# Fitting a minibinder to a beta-mannanase

This site on Arcicella beta-mannanase mixes aromatic rings with acidic side chains and a polar loop. A binder must cover the greasy surfaces while replacing the hydrogen bonds that polar groups lose when water is displaced. All structures and binding changes here are computed predictions, not measurements.

Target sequence: MNVYIIVEMQETDTVFEKLNVEKISMDKFLTERKLSVNYDQEKILNSLYTELSRKKNDVLIRYYHDIDSLVNLSNKLKENNHRLHTVFIPSPQQLLIRKEEELEFTRKHANWASFSASQIEEGYQEWIKIYEKIKQELPKYAIEVKEV

Starting 69-residue binder: SNMAELIISAFRSGEVTPQEMAIFLAQAKKLSEEEKEKINKEYEKAKEEGEDPKFIRYLFEIRKKIKEQ

Backbone model:
Amino acid sequence: MNVYIIVEMQETDTVFEKLNVEKISMDKFLTERKLSVNYDQEKILNSLYTELSRKKNDVLIRYYHDIDSLVNLSNKLKENNHRLHTVFIPSPQQLLIRKEEELEFTRKHANWASFSASQIEEGYQEWIKIYEKIKQELPKYAIEVKEV
Amino acid sequence: SNMAELIISAFRSGEVTPQEMAIFLAQAKKLSEEEKEKINKEYEKAKEEGEDPKFIRYLFEIRKKIKEQ
Repeated sequence: MNVYIIVEMQETDTVFEKLNVEKISMDKFLTERKLSVNYDQEKILNSLYTELSRKKNDVLIRYYHDIDSLVNLSNKLKENNHRLHTVFIPSPQQLLIRKEEELEFTRKHANWASFSASQIEEGYQEWIKIYEKIKQELPKYAIEVKEV
Repeated sequence: SNMAELIISAFRSGEVTPQEMAIFLAQAKKLSEEEKEKINKEYEKAKEEGEDPKFIRYLFEIRKKIKEQ
């Protein structure tokens, strides 16, 4: 079985709808089982492996950006003759589009916007750093990273 | 303390978008020592009380960022 990962906490765009995959949201998966990624790693992997054994197709998982957790998942999948095939991240252009949308919202609704333009810019720069680190580190573990 | 309270409240809602999370991670670098302590205490309390794993994970990520300083 091949496993594909989307790195973020919300639904991503429709680019993945053409993949013949079953989808797992890790947030929903963990919440339903009352598991935490910071201290329940073995239970998470065992529960995820059980869920994967029920799947008839390859799987797309929405997962976290934590590199150590992604590497641990990859190692566990290999132990069970599965593969972490590709980790998908937003392209810099997609991140720029998101930033511009947030800035436009802030300009139009300044009285009740949650964040300043400066905070939105800082968030954009933080995501750039996170995704650049993923692109730099995951290939060291033979994990392909693709921008979408 | 106002930023720390905003962060904790947002995490407790369970409705944090990736963009919002990135903003909070960037703000973590600017938290006062009192705010950092508030985040850490909330994380330890949430672990001890067995609160929602998503809330604990959010707090873990901010706490990890704080420690990267």

Each mutant is compared with the parent sequence, the best design so far. Edited residues belong to the binder, and their partners to the target.

## Mutant 1

Binder Pro18 touches target Trp127, Ile23 meets target Phe115, and Ala26 meets target Glu122; Met21 has no stable partner. Can you tell whether Pro18→Met, Met21→Val, Ile23→Trp and Ala26→Tyr damage the interface?

Prediction: Yes, binding likely suffers greatly. No reliable pose emerges; three larger side chains may crowd helix 2.

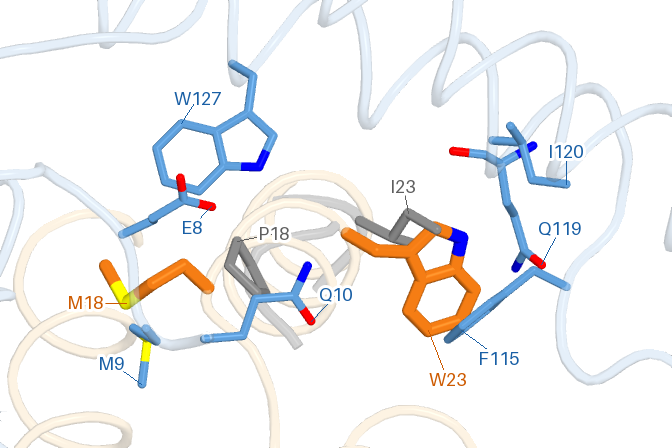
Ile23→Trp and Pro18→Met overlaid on the parent pose near target Phe115 and Trp127, with old side chains gray, new ones orange and target residues blue. The close-ups each come from a single predicted structure, whose polar contacts are dashed; some don't hold up in repeat predictions, and the text doesn't count them.

## Mutant 2

Gln19 hydrogen-bonds to target Gln10, Lys30 pairs with target Glu122, and Tyr58 lacks a lasting contact. Do Gln19→Glu, Lys30→Arg and Tyr58→His improve binding, or are they a liability?

Prediction: They are a major liability, leaving the placement uncertain. Glu19 may be repelled by target Glu102.

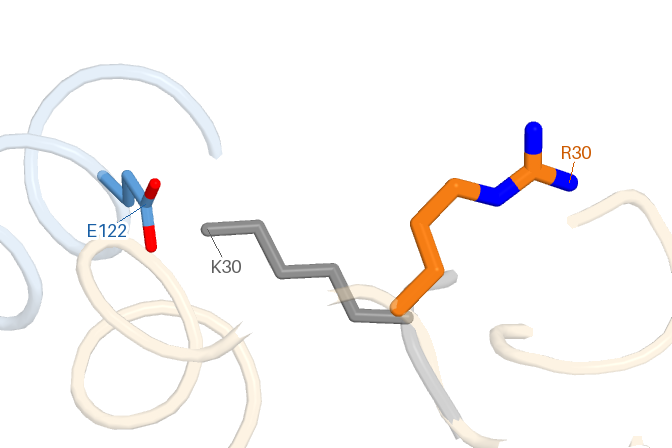
Lys30→Arg overlaid on the parent pose beside target Glu122.

## Mutant 3

Val16 has no regular partner, Gln19 lies against target Arg98 and Glu102, and Arg57 forms a salt bridge with target Asp27. Do Val16→Leu, Gln19→Tyr and Arg57→Met make the association less stable?

Prediction: Yes, much less stable, with no dependable pose. Methionine cannot keep the salt bridge, which may contribute.

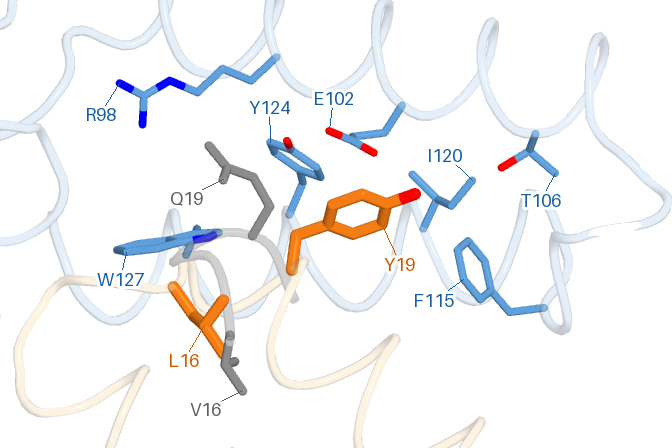
Gln19→Tyr and Val16→Leu with target Arg98, Glu102 and Trp127.

## Mutant 4

Pro18 and Ile23 cover target Trp127 and Phe115 respectively, while Leu25 grazes target Ile130. Do Pro18→Glu, Ile23→Tyr and Leu25→Lys damage the interface?

Prediction: Yes, binding likely suffers badly. The binder finds no clear position, perhaps because charges are costly to bury against nonpolar surfaces.

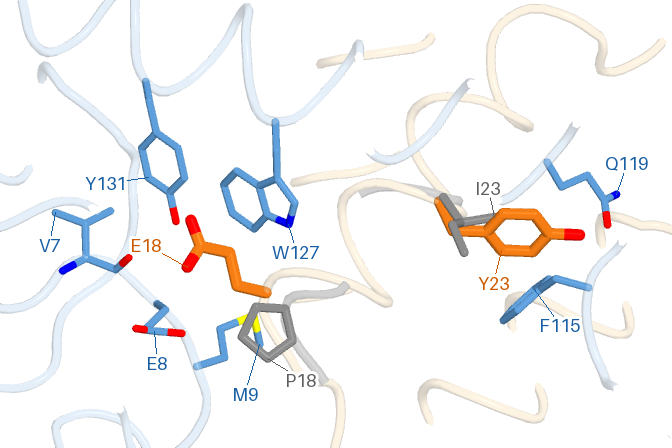
Pro18→Glu and Ile23→Tyr overlaid on the parent pose near target Glu8, Phe115 and Trp127.

## Mutant 5

Phe24 rests on target Phe115, Lys29 pairs with target Glu126, and Glu61 sits near like-charged target Asp66. Are Phe24→Leu, Lys29→Thr and Glu61→Gly an improvement or a liability?

Prediction: A serious liability, without a trustworthy pose. Losing a ring and a salt bridge may outweigh any relief from repulsion, and glycine can loosen helices.

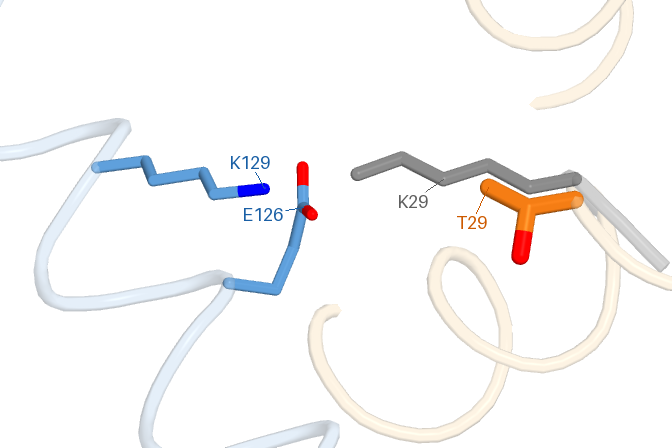
Lys29→Thr overlaid on the parent pose near target Glu126 and Lys129.

## Mutant 6

Pro18, Ala26, Lys29 and Phe60 contact target Trp127, Glu122, Glu126 and Asn38 respectively. Do Pro18→Glu, Ala26→Met, Lys29→Phe and Phe60→Leu destabilize the association?

Prediction: Yes, severely, and the pose is unresolved. Greasy side chains at 26 and 29 may suit the target's glutamates poorly.

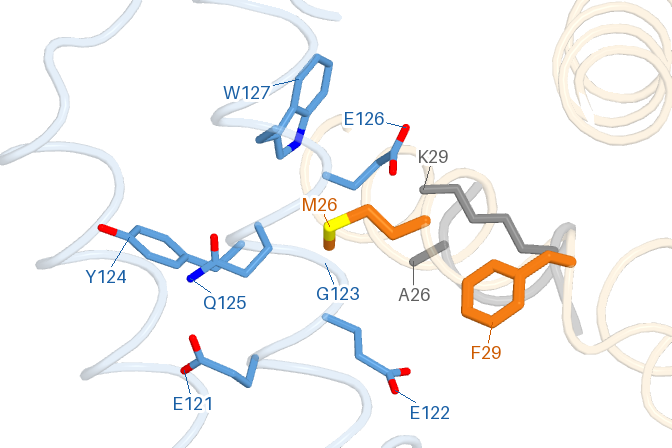
Ala26→Met and Lys29→Phe overlaid on the parent pose near target Glu122 and Glu126.

## Mutant 7

Lys30 and Lys65 form salt bridges with target Glu122 and Glu126; Tyr58 has no consistent partner. Can you tell whether Lys30→Ala, Tyr58→Ala and Lys65→Arg harm the interface?

Prediction: Yes, binding likely falls sharply. No convincing pose remains; alanine removes a charge at 30 and might weaken the binder's own packing at 58.

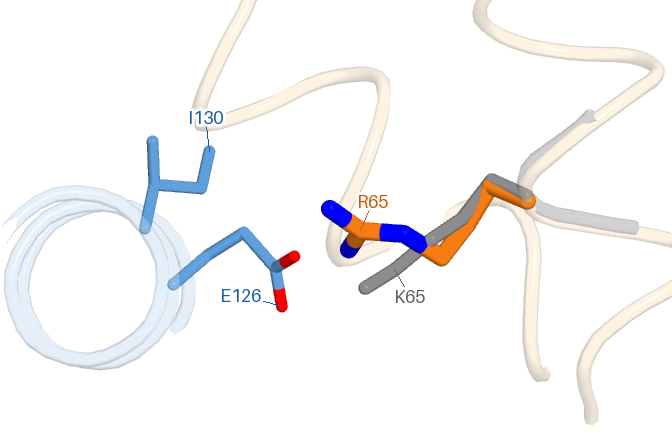
Lys65→Arg overlaid on the parent pose near target Glu126 and Ile130.

## Mutant 8

Glu48 has no stable contact. On helix 4, Ile56 brushes target Ser36, Asn38 and Tyr39, and Phe60 leans on target Asn38. Do Glu48→Lys, Ile56→Glu and Phe60→Lys improve binding, or are they a liability?

Prediction: They improve binding, and all three enter the parent sequence. Glu56 hydrogen-bonds to target Ser36 and Asn38, and Lys60 to that same asparagine. Polar side chains probably satisfy this loop better than hydrocarbons do. Binder Glu61 also gains a hydrogen bond to target His65, while Lys48 remains unengaged.

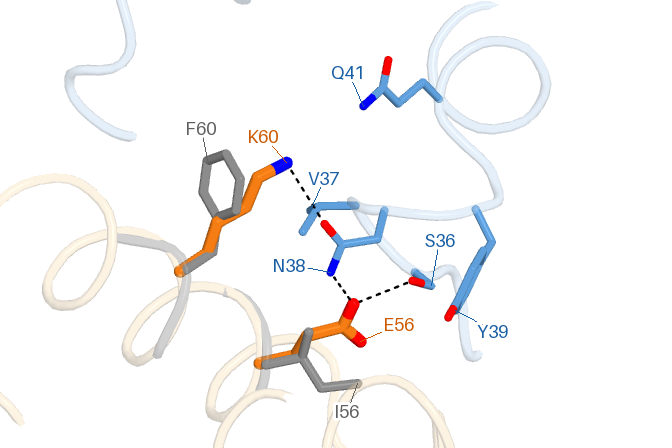
Ile56→Glu and Phe60→Lys with target Ser36, Asn38 and Tyr39.

## Mutant 9

Pro18, Gln19 and Ala22 all touch target Trp127, while Lys47 meets target Asn38 and Tyr39. Do Pro18→Ser, Gln19→Trp, Ala22→Met and Lys47→Phe make the association less stable?

Prediction: Yes, far less stable. Trp19 and Met22 actually reach more target residues, including Tyr124 and Ile130 respectively, so the contacts offer little explanation. Binder Ile23 leaves target Gly123, possibly through crowding.

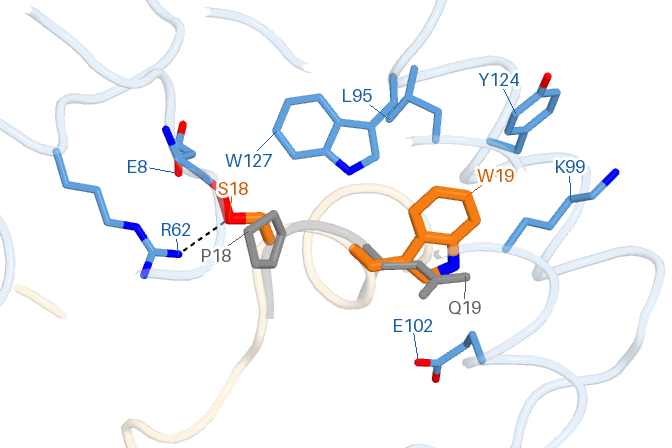
Gln19→Trp and Pro18→Ser with target Glu8, Tyr124 and Trp127.

## Mutant 10

Glu20 touches target Phe115, Ile23 spans target Phe115, Gln119, Ile120 and Gly123, and Lys65 pairs with target Glu126. Do Glu20→Trp, Ile23→Thr and Lys65→Arg damage the interface?

Prediction: Yes, binding likely suffers. Trp20 reaches target Phe105 and Arg65 keeps the salt bridge, but Thr23 retains only target Phe115. The smaller, polar threonine probably underfills this patch.

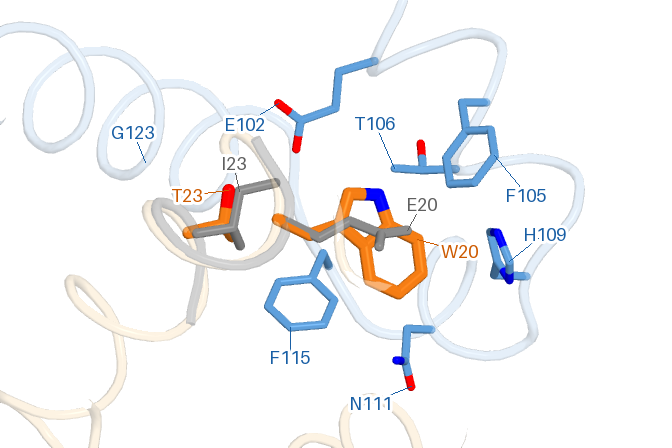
Ile23→Thr and Glu20→Trp with target Glu102, Phe105 and Phe115.

## Mutant 11

Gln19 touches target Glu102, Arg57 bridges target Glu8 and Asp27, and Lys60 hydrogen-bonds to target Asn38. Do Gln19→Glu, Arg57→Lys and Lys60→Arg help binding or hinder it?

Prediction: They hinder it greatly, leaving no credible pose. Glu19 may face repulsion, and lysine lacks arginine's broad hydrogen-bonding head.

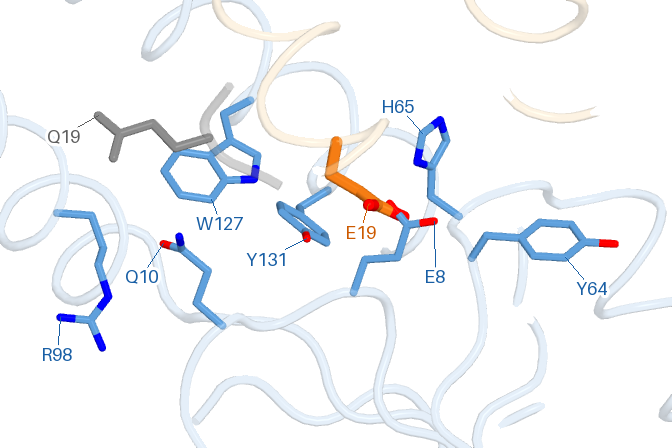
Gln19→Glu overlaid on the parent pose near target Gln10, Arg98 and Trp127.

## Mutant 12

Ile23 and Lys54 touch target Phe115 and Asp27 respectively; Lys29 and Lys64 pair with target Glu126 and Asp66. Do Ile23→Trp, Lys29→Met, Lys54→His and Lys64→His destabilize the association?

Prediction: Yes, drastically, and placement becomes unreliable. Tryptophan may be too bulky, and removing three lysines probably reduces attraction to the target's acids.

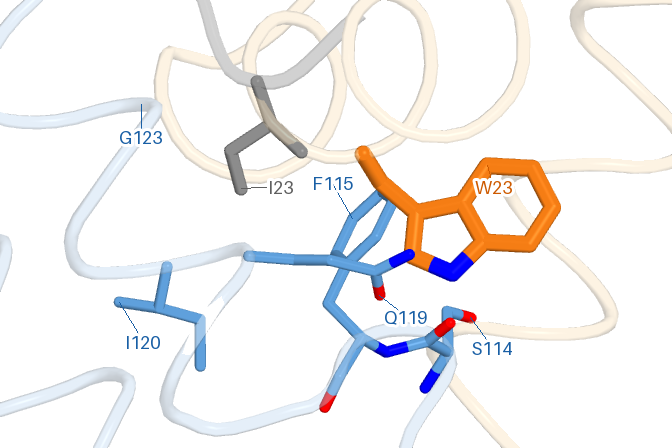
Ile23→Trp overlaid on the parent pose near target Phe115 and Ile120.

## Mutant 13

Gln19 touches target Glu102, Glu20 meets target Phe115, and Glu61 hydrogen-bonds to target His65. Can you tell whether Gln19→Lys, Glu20→Lys and Glu61→Asn damage the interface?

Prediction: Yes, binding likely suffers heavily. Lys19 gains a salt bridge to target Glu102, but the binder shifts, Asn61 disengages and Lys29 loses its bridge to target Glu126. One new ion pair apparently cannot compensate.

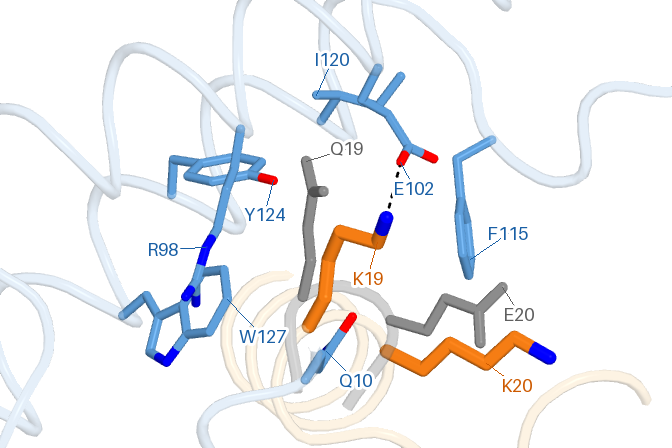
Gln19→Lys and Glu20→Lys with target Glu102, Phe115 and Trp127.

## Mutant 14

Thr17 grazes target Gln10, Gln19 touches target Arg98, Glu102 and Trp127, and Lys47 meets target Asn38 and Tyr39; Lys67 lacks a partner. Do Thr17→Ser, Gln19→Leu, Lys47→Val and Lys67→Glu improve binding, or are they a liability?

Prediction: They improve binding, and all four join the parent sequence. Ser17 and the Leu19 backbone hydrogen-bond to target Glu102, while the leucine nestles against target Leu103, Trp112 and Trp127. This hydrophobic fit plausibly anchors helix 2, where Glu20 and Ile23 now also reach target Trp112. Val47 keeps the old partners, and Glu67 gains none.

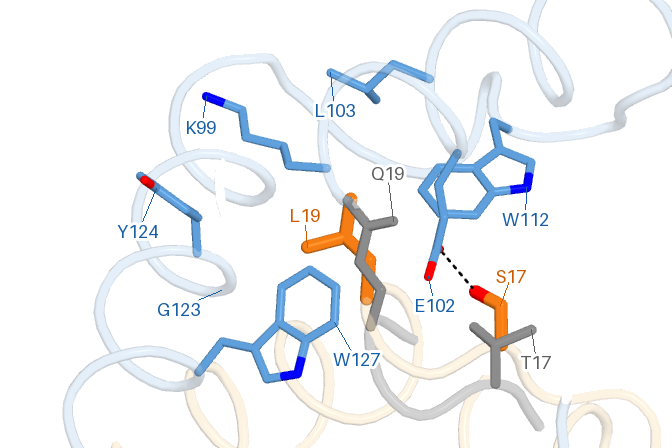
Gln19→Leu and Thr17→Ser with target Glu102, Leu103, Trp112 and Trp127.

## Mutant 15

Glu20 and Ile23 touch target Trp112 and Phe115, Ala22 faces target Gly123 and Trp127, and Tyr58 now hydrogen-bonds to target Gln10. Do Glu20→Asp, Ala22→Lys, Ile23→Leu and Tyr58→Phe make the association less stable?

Prediction: Yes, much less stable, with no settled pose. Lysine may not fit alanine's space, and phenylalanine lacks tyrosine's hydrogen-bonding hydroxyl.

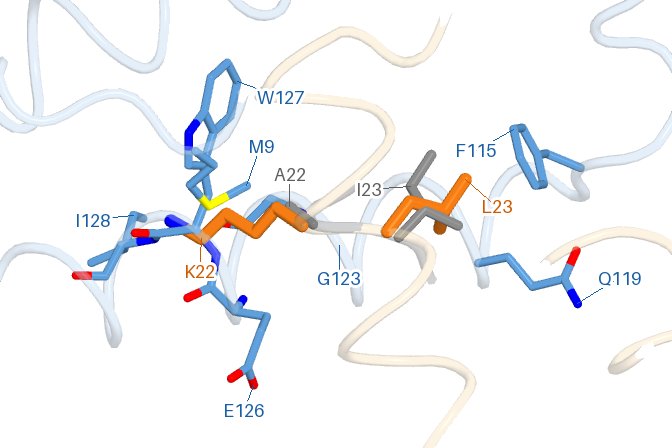
Ile23→Leu and Ala22→Lys overlaid on the parent pose near target Phe115, Gly123 and Trp127.

## Mutant 16

Leu19 contacts target Leu103 and Trp112, Lys54 and Arg57 meet target Asp27, and Lys60 hydrogen-bonds to the backbone of target Val37. Do Leu19→Gln, Lys54→Glu, Arg57→Lys and Lys60→Arg harm the interface?

Prediction: Yes, binding likely drops steeply. The binder shifts: Gln19 keeps only target Glu102 and Trp127, Glu54 moves to target Gln41, Lys57 pairs with target Asp66, and Arg60 disengages. Both helices seem to lose anchors.

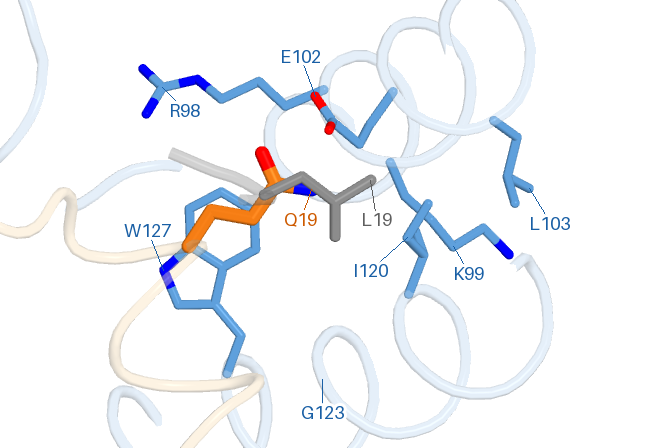
Leu19→Gln with target Glu102, Leu103 and Trp127.

## Mutant 17

Ser17 hydrogen-bonds to target Glu102, Ile23 covers target Trp112 and Phe115, and Arg57 pairs with target Asp27. Are Ser17→Ala, Ile23→Lys and Arg57→Lys an improvement or a liability?

Prediction: A large liability. Ala17 loses the hydrogen bond, Lys23 pairs with target Glu102, and Lys57 with target Asp66. These pairings may favor the shifted pose, in which binder Leu19 loses target Lys99 and Glu102.

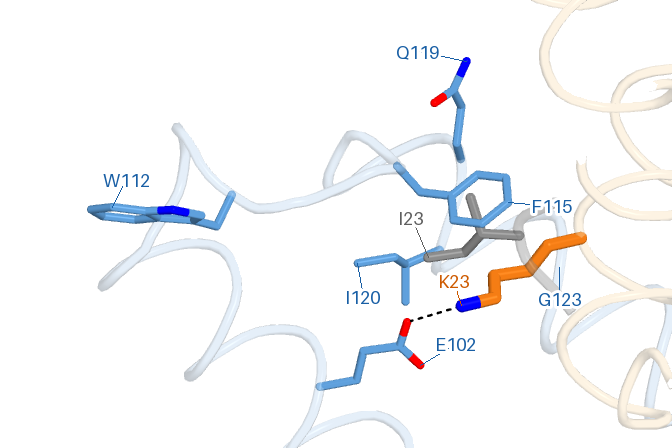
Ile23→Lys with target Glu102, Trp112 and Phe115.

## Mutant 18

Leu19 lies against target Trp112 and Trp127, Tyr43 hydrogen-bonds to target Asn38, and Glu51 pairs with target Lys34. Do Leu19→Met, Tyr43→Gln and Glu51→Gln destabilize the association?

Prediction: Yes, greatly, and no pose is dependable. The loss of leucine's branched shape, tyrosine's reach or glutamate's charge could each matter.

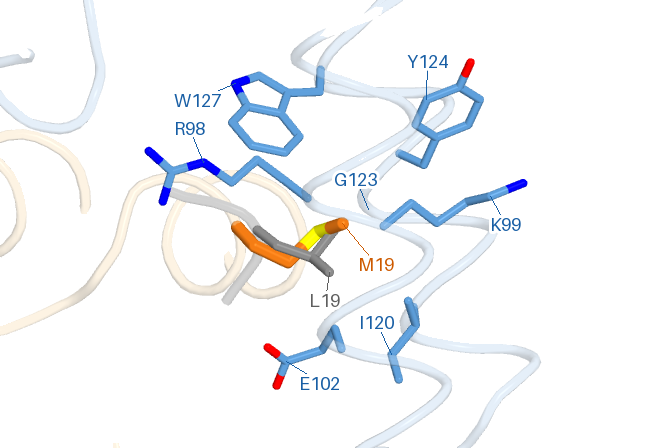
Leu19→Met with target Lys99, Glu102 and Trp127.

## What this target wants

Mutant 14, which includes the edits of mutant 8, is the best design overall. Its interface is confidently modelled, and it is predicted to bind far better than the start.

Final sequence: SNMAELIISAFRSGEVSPLEMAIFLAQAKKLSEEEKEKINKEYEKAVKEGEDPKFERYLKEIRKKIEEQ

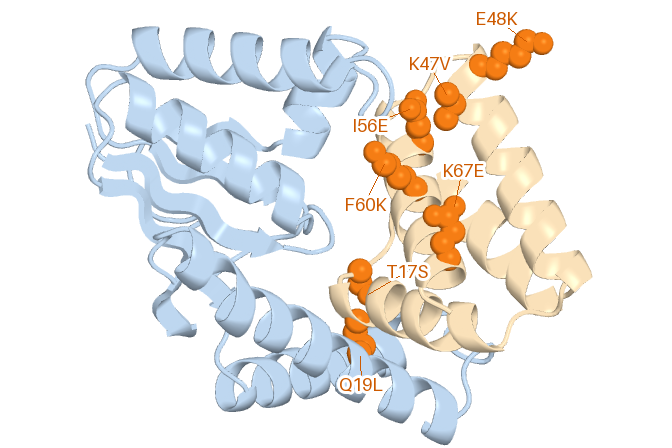
The final complex, with the target pale blue, the binder pale orange and side chains changed from the start as orange spheres.

Because the edits come in groups, individual preferences are inferences. On binder helix 2, the predictions favor compact nonpolar residues against the target's aromatic rings: Pro18, Leu19, Ala22 and Ile23. Just before them, Ser17 offers a hydrogen bond to target Glu102.

Elsewhere they favor matched polar groups. Binder Tyr43, Glu51, Glu56 and Lys60 engage the target loop from Lys34 to Asn38. Binder Arg57 holds target Asp27, and lysines 29, 30, 64 and 65 pair with other target acids.

The predictions argue against bulk at binder positions 22 and 26, charge at 18, 19 or 23, replacing Ile23 or Arg57 even with similar residues, and stripping away salt bridges. Extra contacts alone do not ensure better predicted binding.